# Nanobody design against an Oceanithermus DUF72 domain-containing protein

Target, a DUF72 domain-containing protein from Oceanithermus: MELYLGTGGFSYPYWKGVFYPPGLKPSDYLWHYARHFNAVEVNASFYHVPTARTFAGMLERSGGRVRFAVKVHRSVTHARDATDGVYARLFEATRPLAEAGVLGPFVAQFPYGFHRTPKNRRYLLEVARRFEGHTLAVELRHDSWARDPVWNAFRELGLVWVSADYPPLAGLPQSGLVATAPVAYLRLMGRNAAKWWDHEEREERYDYLYTPEELRPYVRALAERAGELREAWVVFHNTPRGQALVNLGTFKDLLEELGLEAAIVPPRPG

Starting nanobody (numbered sequentially, not by an antibody scheme): EVQLVESGGGLVQAGGSLRLSCVASGIDLEQGILAWYRQPPGNERDWVATIMYKTTFLADSVKGRFTVSRDNAKNTLYLQMNSLEPEDTATYYCWDNFQRIWGQGTLVTVSS

The two are predicted to dock like this:
Amino acid sequence: MELYLGTGGFSYPYWKGVFYPPGLKPSDYLWHYARHFNAVEVNASFYHVPTARTFAGMLERSGGRVRFAVKVHRSVTHARDATDGVYARLFEATRPLAEAGVLGPFVAQFPYGFHRTPKNRRYLLEVARRFEGHTLAVELRHDSWARDPVWNAFRELGLVWVSADYPPLAGLPQSGLVATAPVAYLRLMGRNAAKWWDHEEREERYDYLYTPEELRPYVRALAERAGELREAWVVFHNTPRGQALVNLGTFKDLLEELGLEAAIVPPRPG
Amino acid sequence: EVQLVESGGGLVQAGGSLRLSCVASGIDLEQGILAWYRQPPGNERDWVATIMYKTTFLADSVKGRFTVSRDNAKNTLYLQMNSLEPEDTATYYCWDNFQRIWGQGTLVTVSS
């Protein structure tokens, strides 16, 4: 089993003086990040699909040390009115990463309002068809999807179920780590229940620091499944104030306690 | 209540060494993000070093001369300063990123 550990995004001003030295230019953030982490989930693609030149620039600045998961554009998952052009642009833009062997899963995150209905099941199947030949990880935020028939369908289709960690709130899935493919994908959103729905700024939702005891069940679940997984992604989204960076360190320590540190893929030589 | 207390400042000759300590209470430093800043006389605070988990970062002006470390058992952050220069004369402050608090500072004077 190969382990890819990283954050959702890397370009945060509030990491200056925390992870990025104050004199480090933003254009050098990914170069610095790549010296410490082997994975990142690109989330800017949710709002605007970057060009192939932009992704090639990310490959260059990271020196090939980092694998990239890429979030699917909101017109696919949220508006659900994406044209063929949106899919074509996403695949064309990420080609430099694919050709370099550093493209990770595409991540399609559906909103809480996307419930398990016949219409929404048909739509999800259409999205799955559009990603044939690619690794697609799907995050479904309503607990109506977190059921054995859905996980069995994911296994048959070769879809990666995103195991997301949420606050313990009604309607949010609480399934822990679920593996539906040889690739597992864990998204740690933080457990800030007070701010998940009710916040003034979006970042408040993710303002949370995990304890070792909160992370340990995920480390144990990865250990138990190490023989059946080819790779696993662990992506921290609790980025406010650098909390995700600390929790990546905590997660590595917990992996070391279980003898799994050798599964963490070293940054590729740059 | 979270408190940071610096100590170990003093007068030292150029080329000498000094070790600063920052003792924390009310927080566990192991999961903290901590930094050293310094304020030269009549100037603004400049970043010196950060420790985040097991990773350390140093300002270019002090690389090769200073090291930052943490003793989790003593809940203490250290700044080891070697090959001190008169330009290192400053009040040195400990900073906790999560709590957004400063210590009171400790004065380091490096004489020619």
């Amino acid at each position: 089993m190969e382990l890819y550990l990283g954050t959702g995004g890397f370009s945060y001003p509030y990491w200056k003086g925390v992870f990025y030295p104050p004199g480090l230019k933003p254009s050098d953030y990914l170069w610095h990040y790549a010296r410490h982490f082997n994975a990142v989930e690109v989330n800017a693609s949710f709002y605007h699909v970057p060009t192939a030149r932009t992704f090639a620039g990310m490959l260059e600045r990271s020196g090939g040390r980092v694998r990239f998961a890429v979030k699917v554009h909101r017109s696919v998952t949220h508006a659900r009115d994406a044209t063929d052009g949106v899919y074509a642009r996403l695949f064309e833009a990420t080609r430099p990463l694919a050709e370099a062997g550093v493209l990770g899963p595409f991540v399609a995150q559906f909103p809480y309002g996307f419930h398990r209905t016949p219409k929404n099941r048909r739509y999800l199947l259409e999205v799955a068809r559009r990603f044939e030949g690619h690794t697609l990880a799907v995050e479904l935020r309503h607990d109506s999807w977190a059921r054995d028939p859905v996980w069995n369908a994911f296994r048959e289709l070769g879809l990666v179920w995103v195991s997301a960690d949420y606050p313990p709130l009604a309607g949010l899935p609480q399934s822990g780590l679920v593996a539906t493919a040889p690739v597992a994908y864990l998204r740690l959103m933080g457990r800030n229940a007070a701010k998940w729905w009710d916040h003034e700024e979006r970042e408040e939702r993710y303002d949370y620091l995990y304890t070792p005891e909160e992370l340990r069940p995920y480390v144990r679940a990865l250990a138990e499944r190490a023989g059946e997984l080819r790779e696993a992604w662990v992506v921290f989204h609790n980025t406010p104030r650098g909390q995700a960076l600390v929790n990546l360190g905590t997660f590595k320590d917990l992996l070391e306690e279980l003898g799994l540190e050798a599964a963490i893929v070293p940054p590729r030589p740059g | 209540e979270v408190q940071l207390v610096e100590s170990g400042g003093g007068l030292v000759q150029a080329g000498g060494s000094l070790r600063l300590s920052c003792v924390a209470s009310g927080i566990d430093l192991e999961q903290g993000i901590l930094a050293w800043y310094r304020q030269p006389p009549g100037n603004e605070r400049d970043w010196v070093a950060t420790i985040m988990y097991k990773t350390t970062f140093l300002a270019d002006s002090v690389k090769g001369r200073f090291t930052v470390s943490r003793d989790n058992a003593k809940n203490t952050l250290y700044l080891q300063m070697n090959s001190l220069e008169p330009e290192d004369t400053a009040t040195y402050y400990c900073w906790d990123n999560f709590q957004r608090i400063w210590g009171q500072g400790t004065l380091v004077t490096v004489s020619s």

All structures and binding outcomes described here are computed predictions, not experimental measurements.

## Trial 1: Y53A + K54R

Y53A + K54R comes out far behind the starting design in the prediction. In that design's CDR2, Y53 lies against target G249 and D253 and hydrogen-bonds to D253, while binder K54 forms a salt bridge with the same aspartate. Arginine keeps the positive charge, but alanine has neither ring nor hydroxyl. The variant cannot be placed reliably on the target, and the edits' effects cannot be separated. The starting design remains the parent, the best design so far, on which each trial builds.

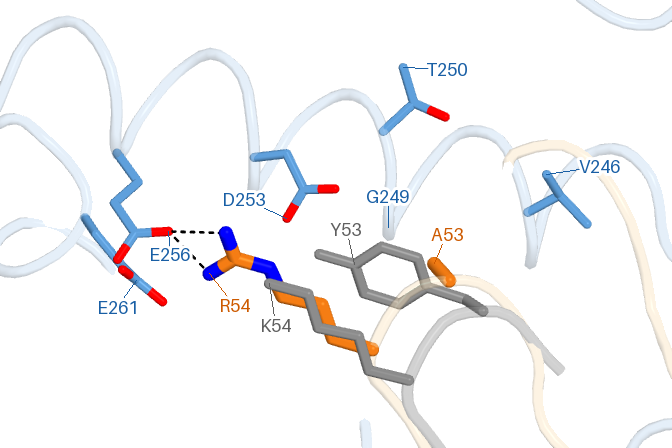
Y53A + K54R near target G249, T250 and D253, with old side chains gray, new ones orange and target residues blue. In every panel, a dashed line is a polar contact in that particular model; the text counts only contacts that most of the models share.

## Trial 2: Y53A

On its own, Y53A also falls far behind in the prediction and is discarded. The binding mode is again uncertain, although binder K54 is intact. The tyrosine's cover of the target helix at G249, its hydrogen bond to D253, or both therefore appear important.

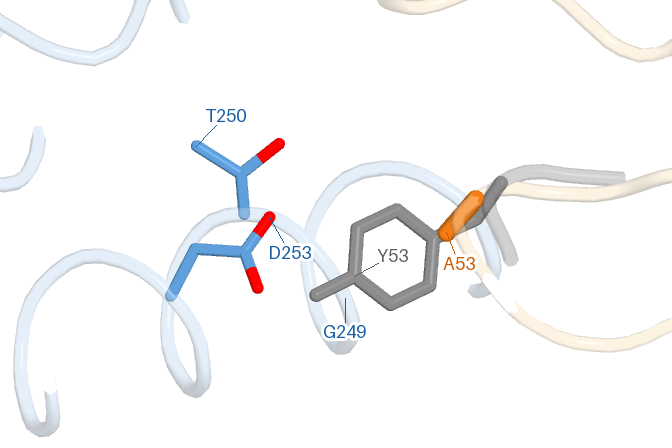
Y53A beside target G249, T250 and D253.

## Trial 3: F57M + N97R

The prediction puts F57M + N97R far behind the parent, which is kept. F57, in CDR2, sits against the rings of target F19, H32 and H36, and N97, in CDR3, hydrogen-bonds to the backbone of target R241. Methionine lacks a flat aromatic face, and arginine could bring positive charge close to R241. Either might be harmful, but no dependable complex is modelled to distinguish them.

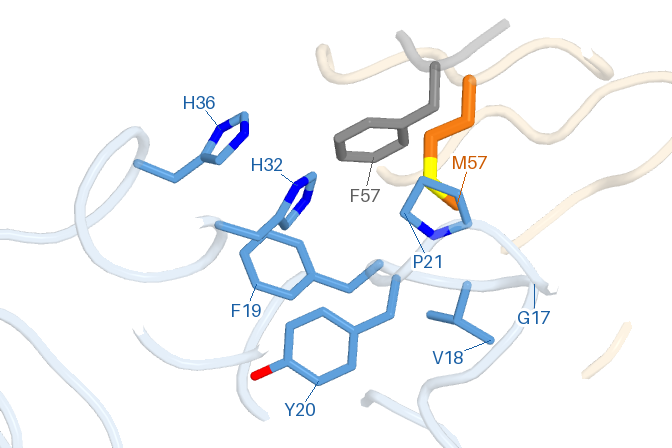
F57M with target F19, H32 and H36.

## Trial 4: T55M

T55M comes out ahead in the prediction. The parent's threonine, in CDR2, only grazes target H36, whereas methionine reaches target F37. A longer, flexible, nonpolar side chain probably helps by covering an aromatic surface that threonine cannot reach. The edit is carried forward.

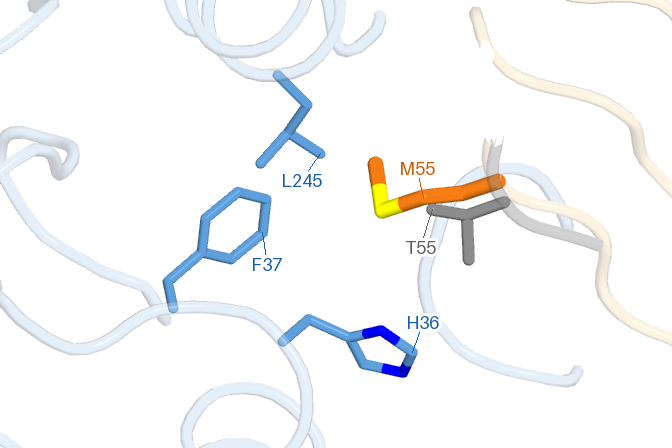
T55M near target H36, F37 and L245.

## Trial 5: Y53F + F57Y

With Y53F + F57Y, the design lands far behind in the prediction, and the parent stands. The parent's Y53 hydrogen-bonds to target D253 and the G249 backbone, and its ring lies along G249, T250 and D253. The edits remove its hydroxyl and add one to the binder ring facing target F19, H32 and H36. Losing those bonds is a plausible cause, but the variant's placement is uncertain and F57Y may contribute.

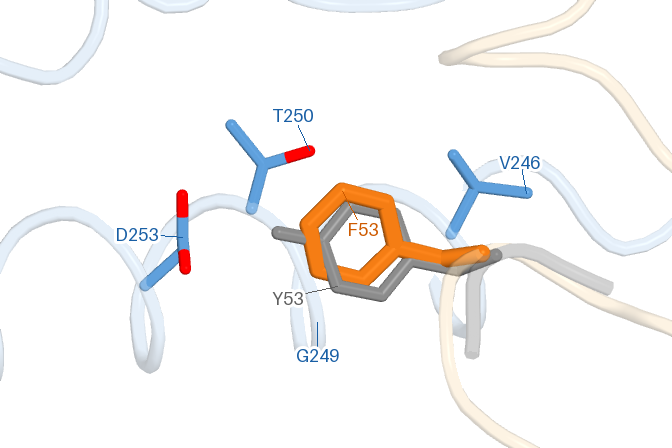
Y53F beside target G249, T250 and D253.

## Trial 6: Y53F + K54L

Y53F + K54L trails the parent by a wide margin in the prediction and is dropped. Together the edits remove the hydroxyl and the positive charge that engage target D253, and no reliable binding mode emerges. An acidic side chain is probably poorly served by nonpolar neighbors, although neither edit is isolated.

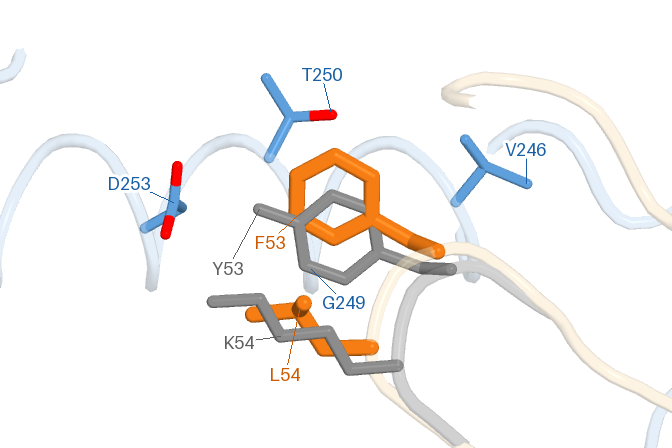
Y53F + K54L near target G249, T250 and D253.

## Trial 7: F57S

In the prediction, F57S comes out behind, so phenylalanine stays. Serine makes only marginal contact with target F19 and no longer reaches H32 or H36. This single edit suggests that the binder's ring usefully fills the space among those aromatic side chains.

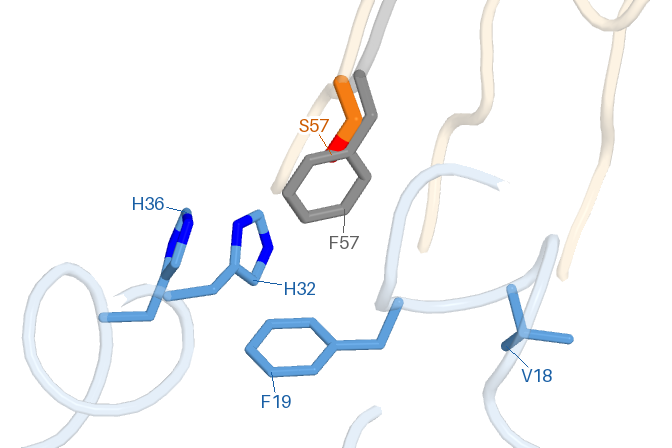
F57S with target F19, H32 and H36.

## Trial 8: E30K + F98I

E30K + F98I moves ahead of the parent in the prediction, and both edits are carried forward. Binder position 30, in CDR1, has no lasting contact with the target as either residue. In CDR3, F98 lies against target L209, R241 and Q243. Isoleucine keeps only the Q243 contact and the backbone hydrogen bond to R241.

Elsewhere, binder Q31 gains contact with target V246, binder Y53 loses contact with target T250, and binder R100 comes close to the like-charged target R241. These contacts do not readily explain the gain, which cannot be assigned to either edit.

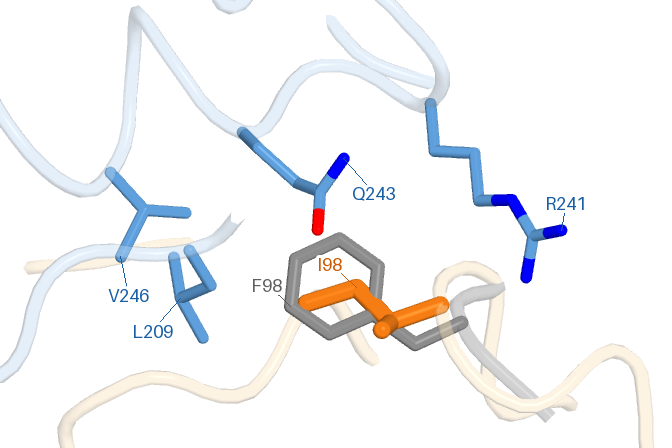
F98I among target L209, R241, Q243 and V246.

## Trial 9: I33V + M52V

The pair I33V + M52V comes out far ahead in the prediction and becomes part of the parent. In CDR1, V33 retains isoleucine's contacts with target V18 and G242 but not V246. In CDR2, V52 retains methionine's contacts with target L245 and V246 but not V18 or F19.

Other binder residues gain contacts: W47 with target G17, M55 with target F19, and I98 with target L209. Smaller side chains may let the surrounding surfaces settle together, though the credit belongs to the pair. The gain comes despite losing the bond from binder Y53 to the target G249 backbone and the salt bridge from binder K54 to target D253, so neither seems essential.

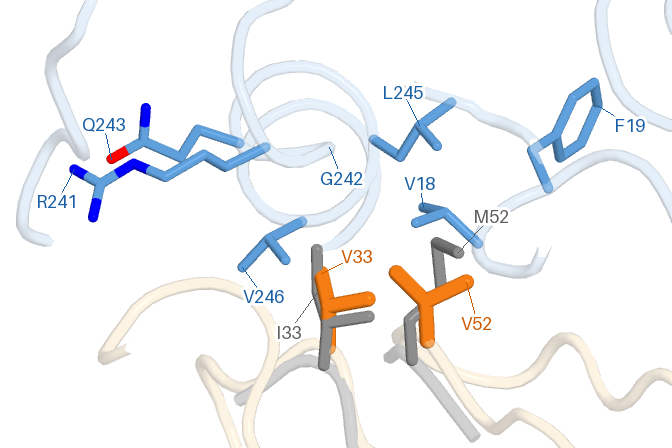
I33V + M52V with target V18, F19, G242, L245 and V246.

## Trial 10: V33I + F57Y

V33I + F57Y drops far behind in the prediction and is not kept. Binder I33 regains contact with target V246 while binder V52 loses it, and Y57 meets the same target F19, H32 and H36 as phenylalanine. Such similar contacts leave the size of the loss unexplained. Crowding by isoleucine and a poorly accommodated tyrosine hydroxyl are both possible.

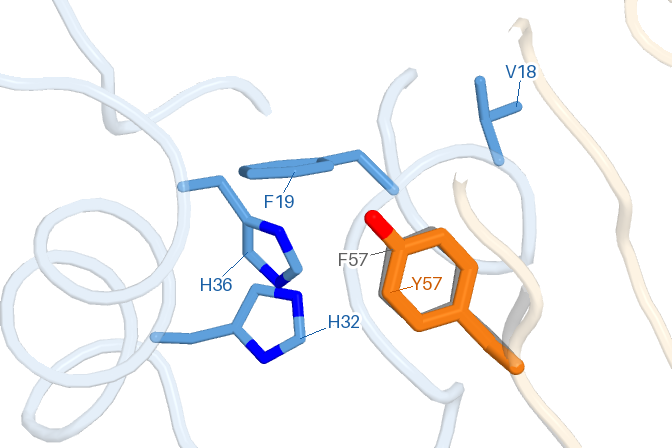
F57Y near target V18, F19, H32 and H36.

## Trial 11: F57V + N97P

The prediction places F57V + N97P far behind, leaving the parent unchanged. Valine touches target P21 and H32 but gives up F19 and H36. Proline touches target V18 and cannot donate asparagine's hydrogen bond to the target R241 backbone.

CDR1 is affected too: Q31 trades its target V246 contact and Y210 backbone bond for contacts with P212 and T250, and binder V33 leaves target G242. The pair seems to disturb the fit well beyond the edited sites.

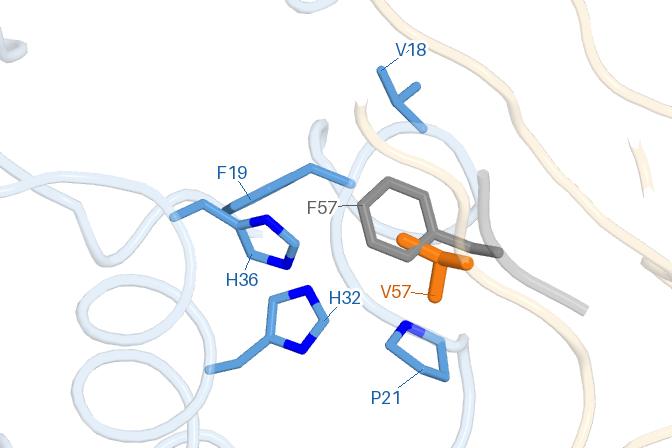
F57V with target F19, P21, H32 and H36.

## Trial 12: Y53R

Y53R comes out about level with the parent in the prediction, and tyrosine is retained. Arginine still covers target G249, adds V246, and replaces the hydrogen bond to D253 with a salt bridge. Binder K30 also pairs with target D253, while binder Q31 loses its bond to the target Y210 backbone, so gains and losses may cancel. Set beside the alanine and phenylalanine variants, this suggests that position 53 needs reach and a hydrogen-bond donor more than a ring.

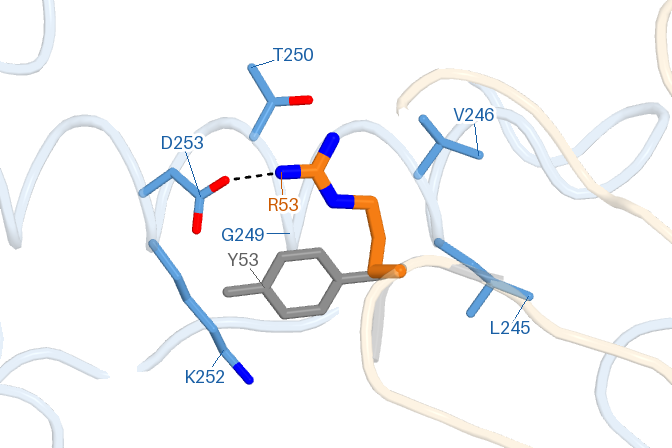
Y53R beside target V246, G249 and D253.

## Trial 13: N97Y + R100N

N97Y + R100N finishes far behind the parent in the prediction and is set aside. Tyrosine lies against target V18 and R241, but hydrogen-bonds to the backbone of target Y14 instead of R241. Binder R100 rests against target R241 despite their like charges, whereas asparagine has no lasting contact. Binder Q31 also loses its bond to target Y210. Any relief from repulsion appears to be outweighed by the altered grip on the R241 loop.

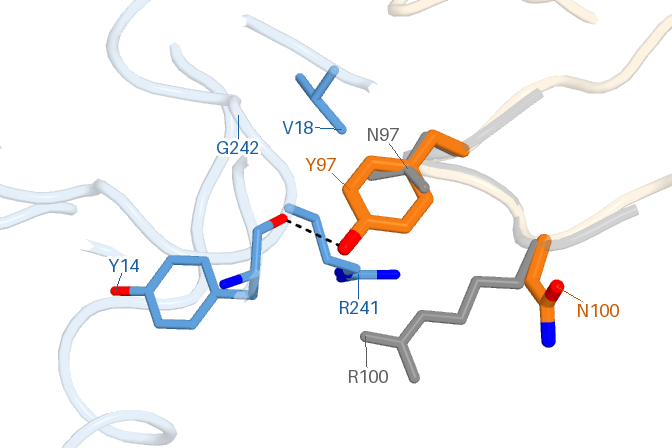
N97Y + R100N near target Y14, V18, R241 and G242.

## Trial 14: I98W

I98W comes out behind in the prediction, so isoleucine stays. Tryptophan keeps the contacts with target L209 and Q243, adds V246 and hydrogen-bonds to the R241 backbone. Binder V52 and Y53 gain contacts with target V18 and V246, respectively, and binder K54 recovers its salt bridge with target D253.

However, binder Q31 loses target Y210 and V246, and binder V33 loses target G242. The bulky ring probably displaces CDR1, costing more than the new contacts return.

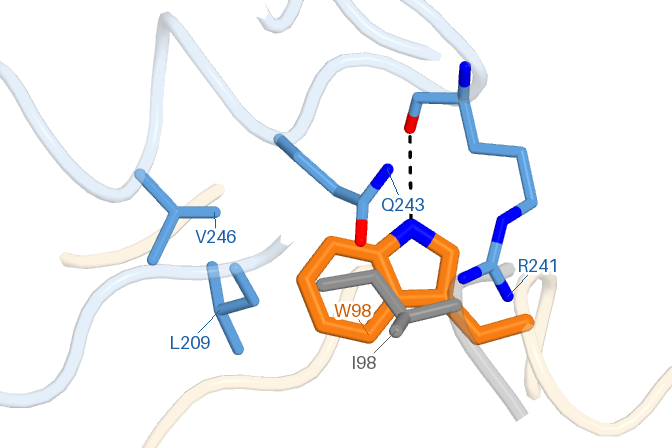
I98W among target L209, R241, Q243 and V246.

## Trial 15: F57Y + Q99R

The prediction leaves F57Y + Q99R behind the parent, and neither edit is adopted. Tyrosine again preserves the contacts with target F19, H32 and H36. In CDR3, Q99 has no persistent contact and arginine merely brushes target L209, while binder Q31 loses target V246. The contacts offer little explanation. Every design containing F57Y trails its parent, which casts suspicion on the hydroxyl, but the edit is never tested alone.

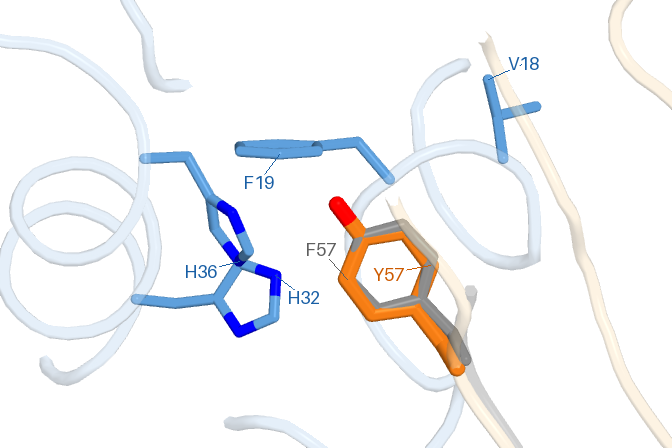
F57Y with target F19, H32 and H36.

## Trial 16: Q31T + R100D

Q31T + R100D comes out far behind in the prediction, and the parent is kept. Binder Q31 hydrogen-bonds to target T250 and the Y210 backbone and lies against V246. The shorter threonine makes neither bond and only skims target L209 and V246. Although aspartate could complement target R241, D100 forms no lasting contact, and binder V33 loses target G242. Lost reach at either edited position could account for the result.

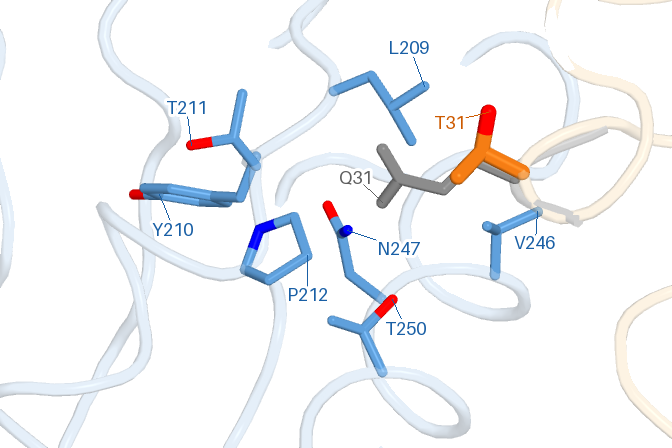
Q31T near target L209, Y210, V246 and T250.

## What the predictions favor

The best design comes from trial 9 and carries E30K + I33V + M52V + T55M + F98I. It comes out far ahead of the start in the prediction, with a confidently modelled interface.

Final sequence: EVQLVESGGGLVQAGGSLRLSCVASGIDLKQGVLAWYRQPPGNERDWVATIVYKMTFLADSVKGRFTVSRDNAKNTLYLQMNSLEPEDTATYYCWDNIQRIWGQGTLVTVSS

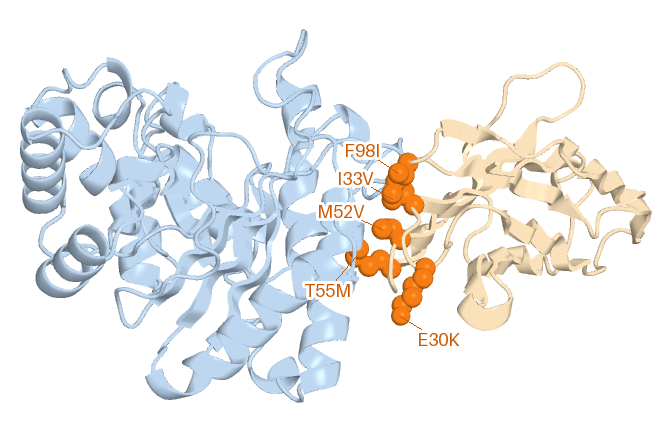
The whole final complex, with the target pale blue, the binder pale orange and side chains that differ from the start as orange spheres.

Along the target helix bearing G249 and D253, the predictions favor a long hydrogen-bond donor at binder position 53, either tyrosine or arginine. In the center, they favor valines at binder positions 33 and 52, tested together, against target V18, G242, L245 and V246. The target's aromatic patch of F19, H32, H36 and F37 suits phenylalanine at binder position 57 and the long, nonpolar methionine at 55.

The final model also relies on polar contacts with the target backbone. Binder Q31 bonds to target Y210 as well as to T250, binder N97 and I98 to target R241, and binder W47 and T50, which are never varied, to target G17. Isoleucine at binder position 98 fits against target L209 and Q243.

The predictions argue against small side chains at binder positions 53 and 57, and against tryptophan at 98. Designs that replace binder Q31, N97 or R100, or introduce Y53F or F57Y, also fall behind, though always with a second edit present. Overall, a close fit that preserves neighboring contacts is favored over added bulk or extra salt bridges.